User: The target is a cyclin N-terminal domain-containing protein from Cucujiformia.

Target sequence: MATFCIHEDKPNYEQHCSQHIKKFFSGIQEKKIGGSKCIENRSTFQSLNNSRKQDDAKRTKLKNEDSKECQLKNKQKKEEVEKLFLDNSFCKIDKENEIPSGMGEIENEYFPLSLLYTDEYRQDIWRYLTRSEAQAPRCNPNFILKQTDLSWNSRTILVDWLVSVADEFKLCENTFHLSVNYIDRFLSQIFVARNKFQLLGAAAMLLASKMEEYQPLDAQEWSYLTGYTFSPRQVLKMEQIILKALKFRMQPPTTYGFIQHLCSELRMDPKTVHLAMYFCDLALLEGEDYLDHLPSKLAASSVVLARHTLAKSKPWPQKLKKVSGYSLKELSPVVQRQQKTFRESPMREQKAVQTKYSSPKYNRVALVRPRALMLEYLEDED

Starting minibinder: MSKREKDIEYLRKFRKEKFAEIKKLKESGENNDEKIAEILDEIYEASQFIRFSIHGLEELLKEL

All structures and binding effects here are predictions, so experiments might show something different.

What happens to affinity when Glu38Asp is introduced into the binder?

Reply: Predicted affinity rises. Glu38, in the binder's second helix, has no lasting target contact, whereas Asp38 forms a salt bridge with target Arg131. The shorter side chain may position the same charge better. Asp38 joins the parent sequence, the best design so far, on which each trial builds.

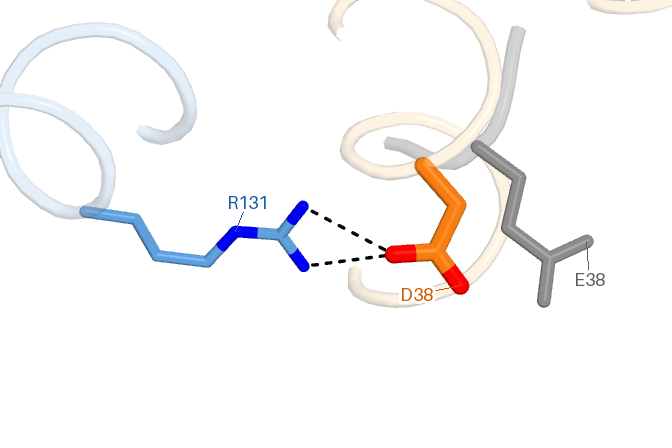
Glu38Asp, with the old side chain in gray, the new one in orange and target Arg131 in blue. Here and below, any dashes link polar atoms that lie close in one sampled model; the text counts only contacts that most of the models share.

User: Does Ala37Thr tend to improve or spoil binding?

Reply: It tends to improve predicted binding. Ala37, in helix 2, rests against target Tyr128 and hydrogen-bonds to Arg131 through its backbone. Threonine packs against both, so its extra bulk may fill this spot better. The binder shifts, and its Leu40 leaves target Phe111. Thr37 is kept.

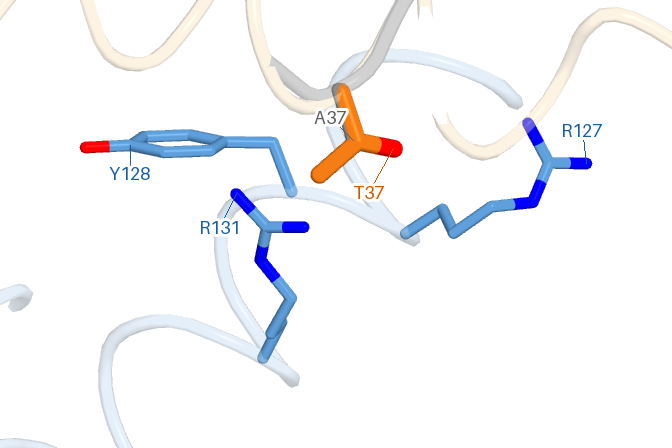
Ala37Thr with target Arg127, Tyr128 and Arg131.

User: Will Arg12Lys with Phe19Tyr let the binder engage the target more strongly?

Reply: No, about as strongly, by prediction. In helix 1, Lys12 gains a salt bridge to target Glu109 where arginine had no regular partner. Tyr19 retains phenylalanine's contact with target Tyr121, adds Leu116 and Thr118, and hydrogen-bonds to the Leu116 backbone. Other contacts form as the binder moves, but its Lys26 loses target Glu120, possibly offsetting the gains. Neither mutation is kept.

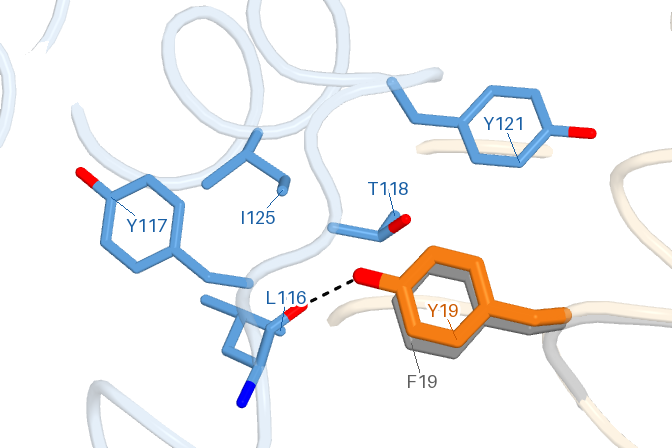
Phe19Tyr with target Leu116, Thr118 and Tyr121.

User: Would Lys6Arg with Arg51Lys be considered affinity-maturing?

Reply: No, computed affinity stays flat. Position 6, in helix 1, makes no steady contact either way. In helix 2, Lys51 preserves arginine's packing against target Met211 and the hydrogen bond to its backbone, while also touching Glu109. One long, positive side chain apparently substitutes for another. The parent sequence stands.

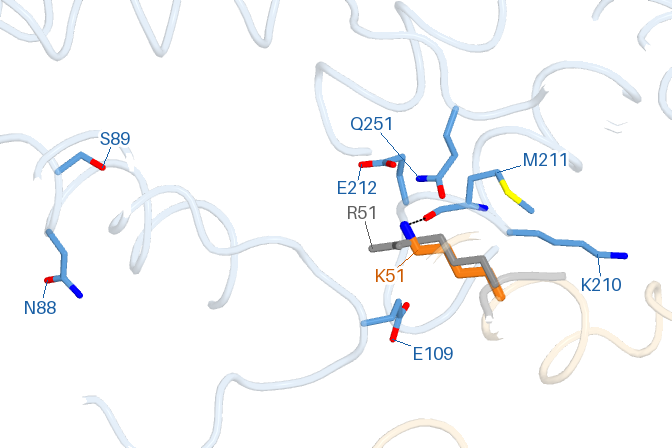
Arg51Lys with target Glu109 and Met211.

User: What happens to affinity with Phe52Arg?

Reply: Predicted affinity falls sharply. Phe52, in helix 2, nestles among target Met211, Phe248 and Met250. The variant cannot be placed reliably, so its contacts are unknown, but a charged group probably suits this hydrophobic patch poorly. Phe52 stays.

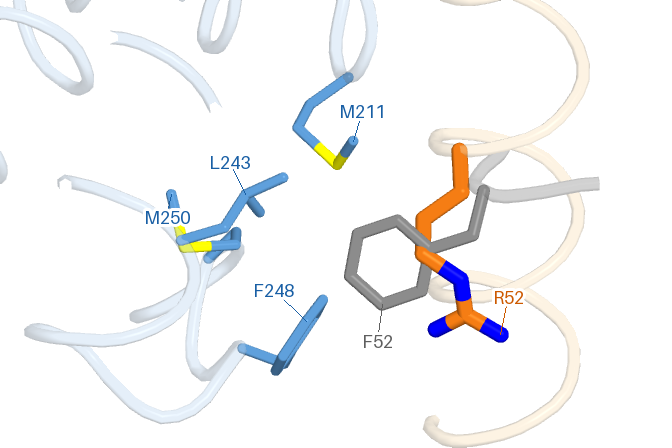
Phe52Arg overlaid on the parent's pose, with target Met211, Phe248 and Met250.

User: Do Phe19Tyr and Asp38Asn together tend to improve or spoil binding?

Reply: They seem to do neither in the predictions. Tyr19 adds target Thr118 to its Tyr121 contact and hydrogen-bonds to the Leu115 backbone. Neutral Asn38 replaces the salt bridge to target Arg131 with a hydrogen bond. As the pose changes, binder Leu40 gains target Ile125 and binder Lys26 loses Glu120. These effects may cancel, and neither mutation is kept.

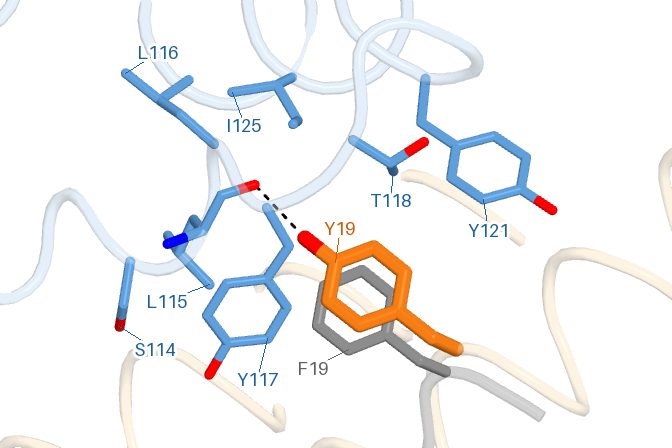
Phe19Tyr with target Leu115, Thr118 and Tyr121.

User: Will Glu58Arg let the binder engage more strongly?

Reply: No, it is predicted to bind far less strongly. Glu58, in helix 3, has no stable target contact, and the variant has no dependable pose, so contacts do not explain the drop. Reversing the charge might disturb the binder itself. Glu58 stays.

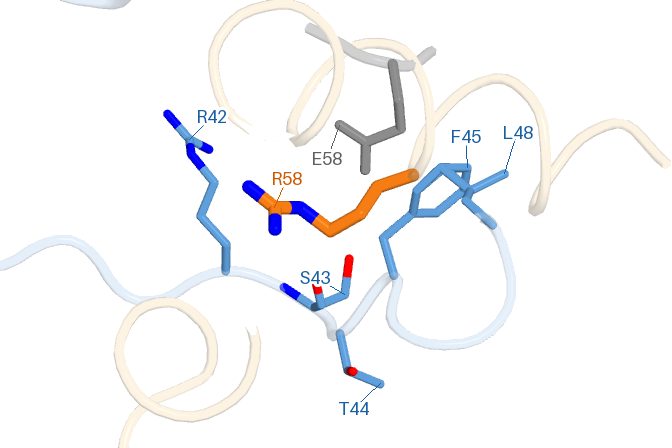
Glu58Arg overlaid on the parent's pose, with target Arg42, Phe45 and Leu48.

User: Would the reversal Asp38Glu mature affinity?

Reply: No, predicted affinity stays flat. The binder shifts and position 38 loses its salt bridge to target Arg131. That bridge therefore seems less important than the first trial suggests, perhaps because Thr37 is now present. The parent sequence retains Asp38.

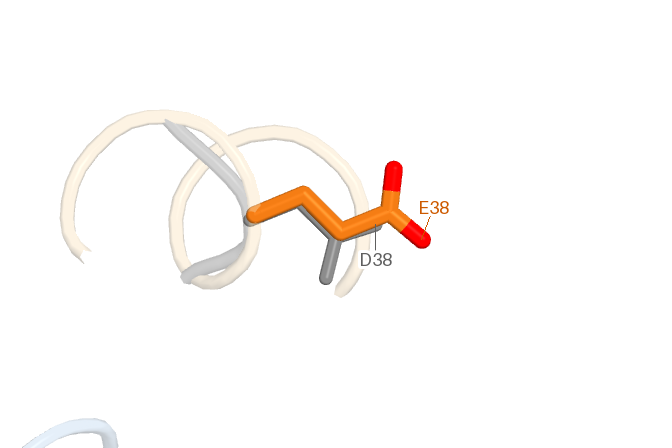
Asp38Glu, with no target residue near enough to draw.

User: What does Glu17Lys do to affinity?

Reply: Modelled affinity holds steady. The pose moves, but neither residue at this helix 1 position holds on to the target, which may be why the charge reversal is tolerated. Glu17 stays.

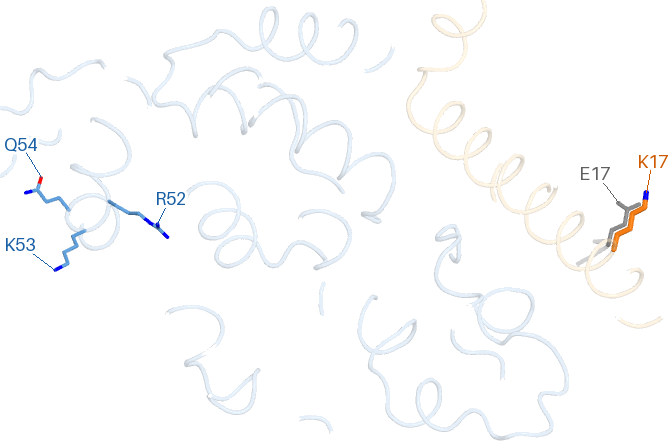
Glu17Lys with target Arg52, Lys53 and Gln54.

User: Does Lys13Arg tend to help or harm binding?

Reply: It is expected to do neither. Both helix 1 residues are positive, and neither has a consistent target partner. A shift brings binder Leu40 against target Ile125 without evident benefit. Lys13 stays.

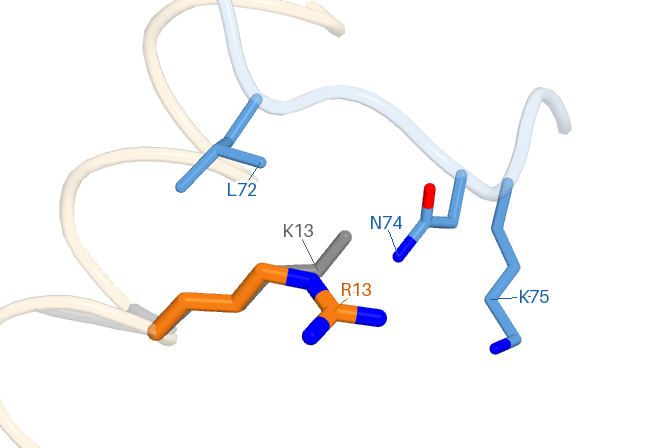
Lys13Arg with target Leu72, Asn74 and Lys75.

User: Will Arg4Tyr with Asp41Val make the binder engage more strongly?

Reply: No, much less strongly, according to the prediction. In the parent sequence, Arg4 in helix 1 lies against target Tyr214 and hydrogen-bonds to its backbone, while Asp41 in helix 2 touches and hydrogen-bonds to target Tyr128. The variant's placement is uncertain. Valine's side chain cannot hydrogen-bond, but either mutation could be responsible, and both are dropped.

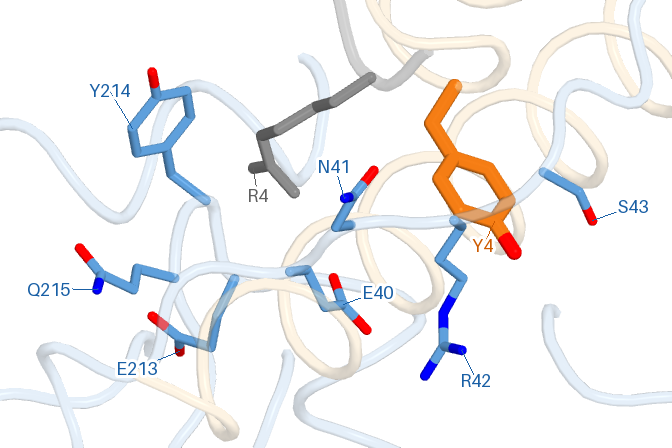
Arg4Tyr overlaid on the parent's pose, with target Glu213, Tyr214 and Gln215.

User: Would Lys26Arg count as affinity-maturing?

Reply: No, it erodes predicted affinity. Lys26, in helix 1, packs against target Glu120 and Tyr121, hydrogen-bonds to the Glu120 backbone and pairs with Asp124. Arginine keeps all but the Glu120 packing, while the binder shifts and its Arg4 loses the hydrogen bond to target Tyr214. Arginine's broader tip may fit less well. Lys26 stays.

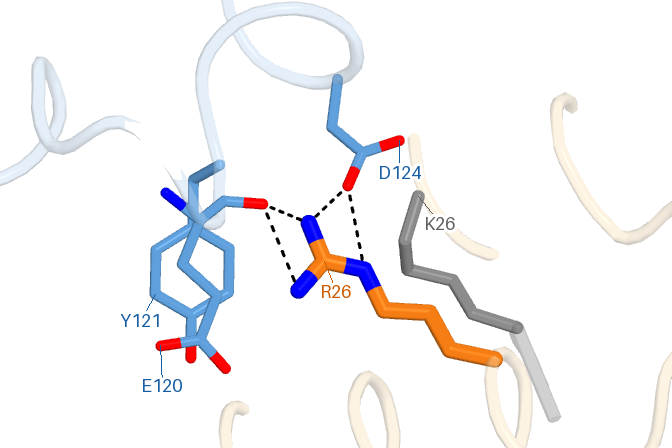
Lys26Arg with target Glu120, Tyr121 and Asp124.

User: What happens with Arg51Lys alone?

Reply: Computed affinity holds steady. Lysine again reproduces arginine's packing and backbone hydrogen bond at target Met211. Binder Glu34 loses its salt bridge to target Arg131 in the altered pose, at no apparent cost. Arg51 stays.

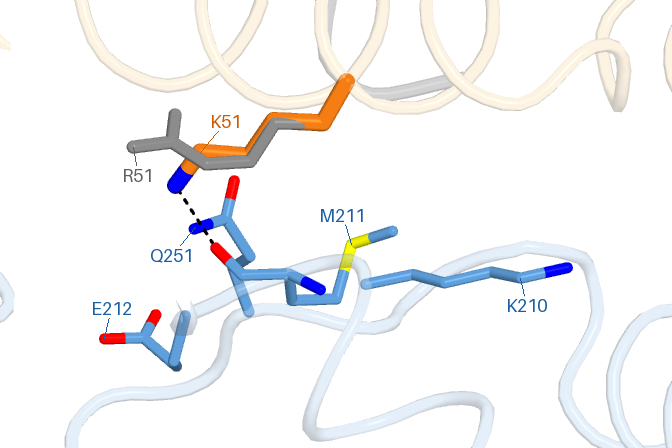
Arg51Lys with target Lys210, Met211 and Glu212.

User: Do Lys3Val and Leu40Lys tend to improve or spoil binding?

Reply: Together they spoil predicted binding badly. Lys3, in helix 1, has no persistent contact, whereas Leu40, in helix 2, sits against target Asp124 and Tyr128. No trustworthy pose emerges for the variant. Burying a charge at position 40 is a plausible cause, though the trial does not isolate it. Neither is kept.

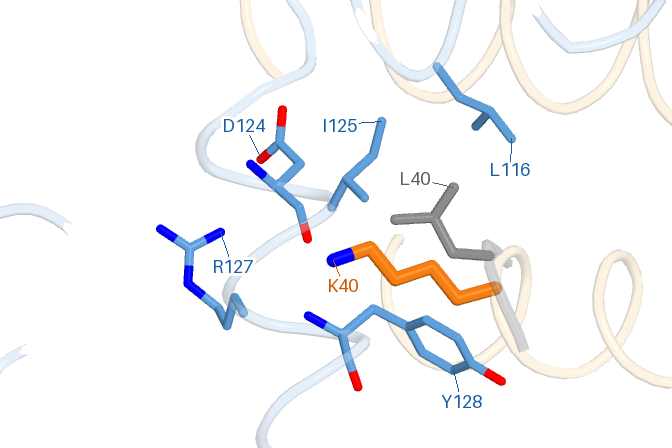
Leu40Lys overlaid on the parent's pose, with target Asp124, Ile125 and Tyr128.

User: Will Arg12Tyr let the binder engage more strongly?

Reply: No, less strongly, as modelled. Neither residue contacts the target steadily, so the effect looks indirect: the binder moves, its Arg4 loses the hydrogen bond to target Tyr214, and its Phe19 leaves target Tyr121. Lysine's earlier tolerance here hints that positive charge helps. Arg12 stays.

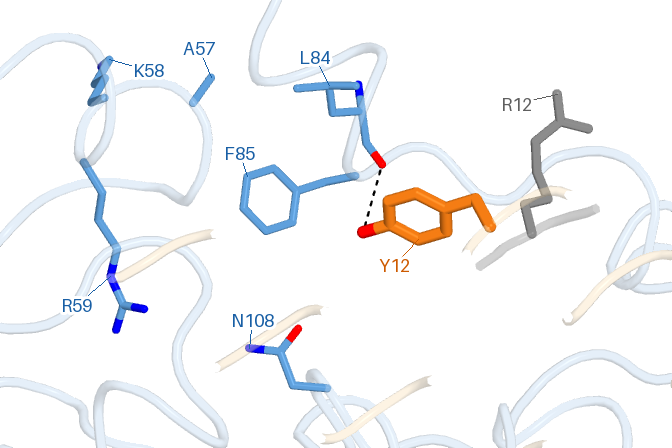
Arg12Tyr with target Lys58, Arg59 and Phe85.

User: Would Asp41Glu with Ile54Lys be affinity-maturing?

Reply: Yes, the pair matures predicted affinity. Glu41 gives up aspartate's hydrogen bond to target Tyr128 but still lies against it, and the longer side chain reaches Arg131 for a salt bridge. Also in helix 2, Lys54 just grazes target Phe90, where isoleucine had no steady contact.

The binder resettles: its Arg15 hydrogen-bonds to the backbone of target Leu86, and its Phe19 and Lys23 meet target Glu82, through packing and a salt bridge respectively. Binder Arg4 again loses its hydrogen bond to Tyr214, so that bond seems dispensable. Neither mutation can take sole credit, and both are kept.

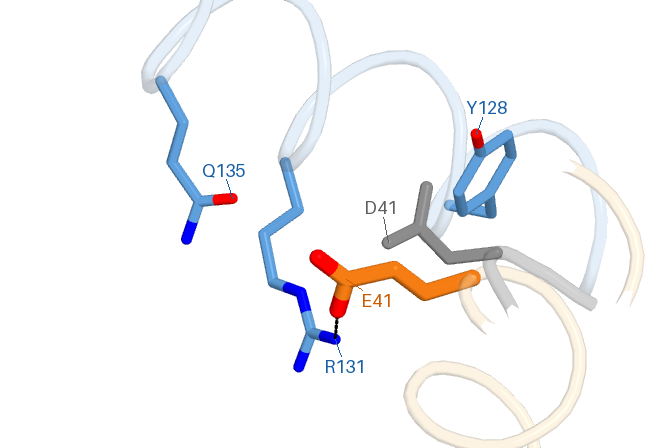
Asp41Glu with target Tyr128, Arg131 and Gln135.

User: Which design is best overall, and what does this target want?

Reply: The best carries Ala37Thr, Glu38Asp, Asp41Glu and Ile54Lys. It is predicted to bind far better than the start, with a confidently modelled interface.

Its sequence: MSKREKDIEYLRKFRKEKFAEIKKLKESGENNDEKITDILEEIYEASQFIRFSKHGLEELLKEL

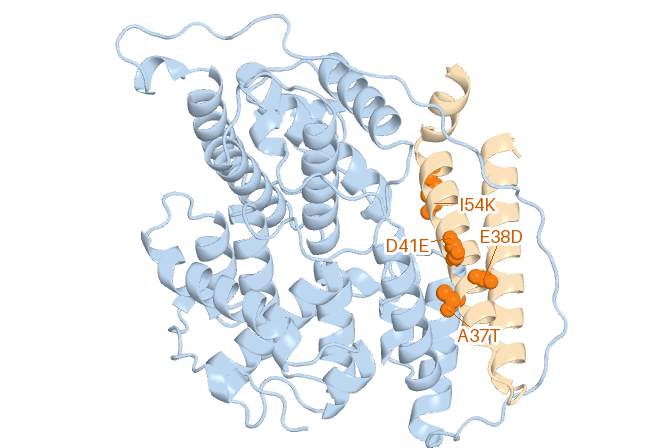
The final complex, with the target pale blue, the binder pale orange and the mutated side chains as orange spheres.

The predictions favor a hydrophobic face on helices 2 and 3. Binder Phe52 meets target Met211, Phe248 and Met250, with binder Leu57, Leu60 and Leu61 extending the patch, while binder Leu40 and Tyr44 lie against target Tyr128.

Around target Arg131, they favor threonine at binder position 37 and acidic residues at 34, 38 and 41, although the salt bridges from 34 and 38 each appear expendable. Position 26 prefers lysine to arginine beside target Glu120 and Asp124. Position 51 accepts either against target Met211, and position 19 appears to accept phenylalanine or tyrosine.

They disfavor arginine at 52, and the pairs Lys3Val with Leu40Lys and Arg4Tyr with Asp41Val. They also argue against Glu58Arg and Arg12Tyr: a position without steady target contacts is not necessarily free to change.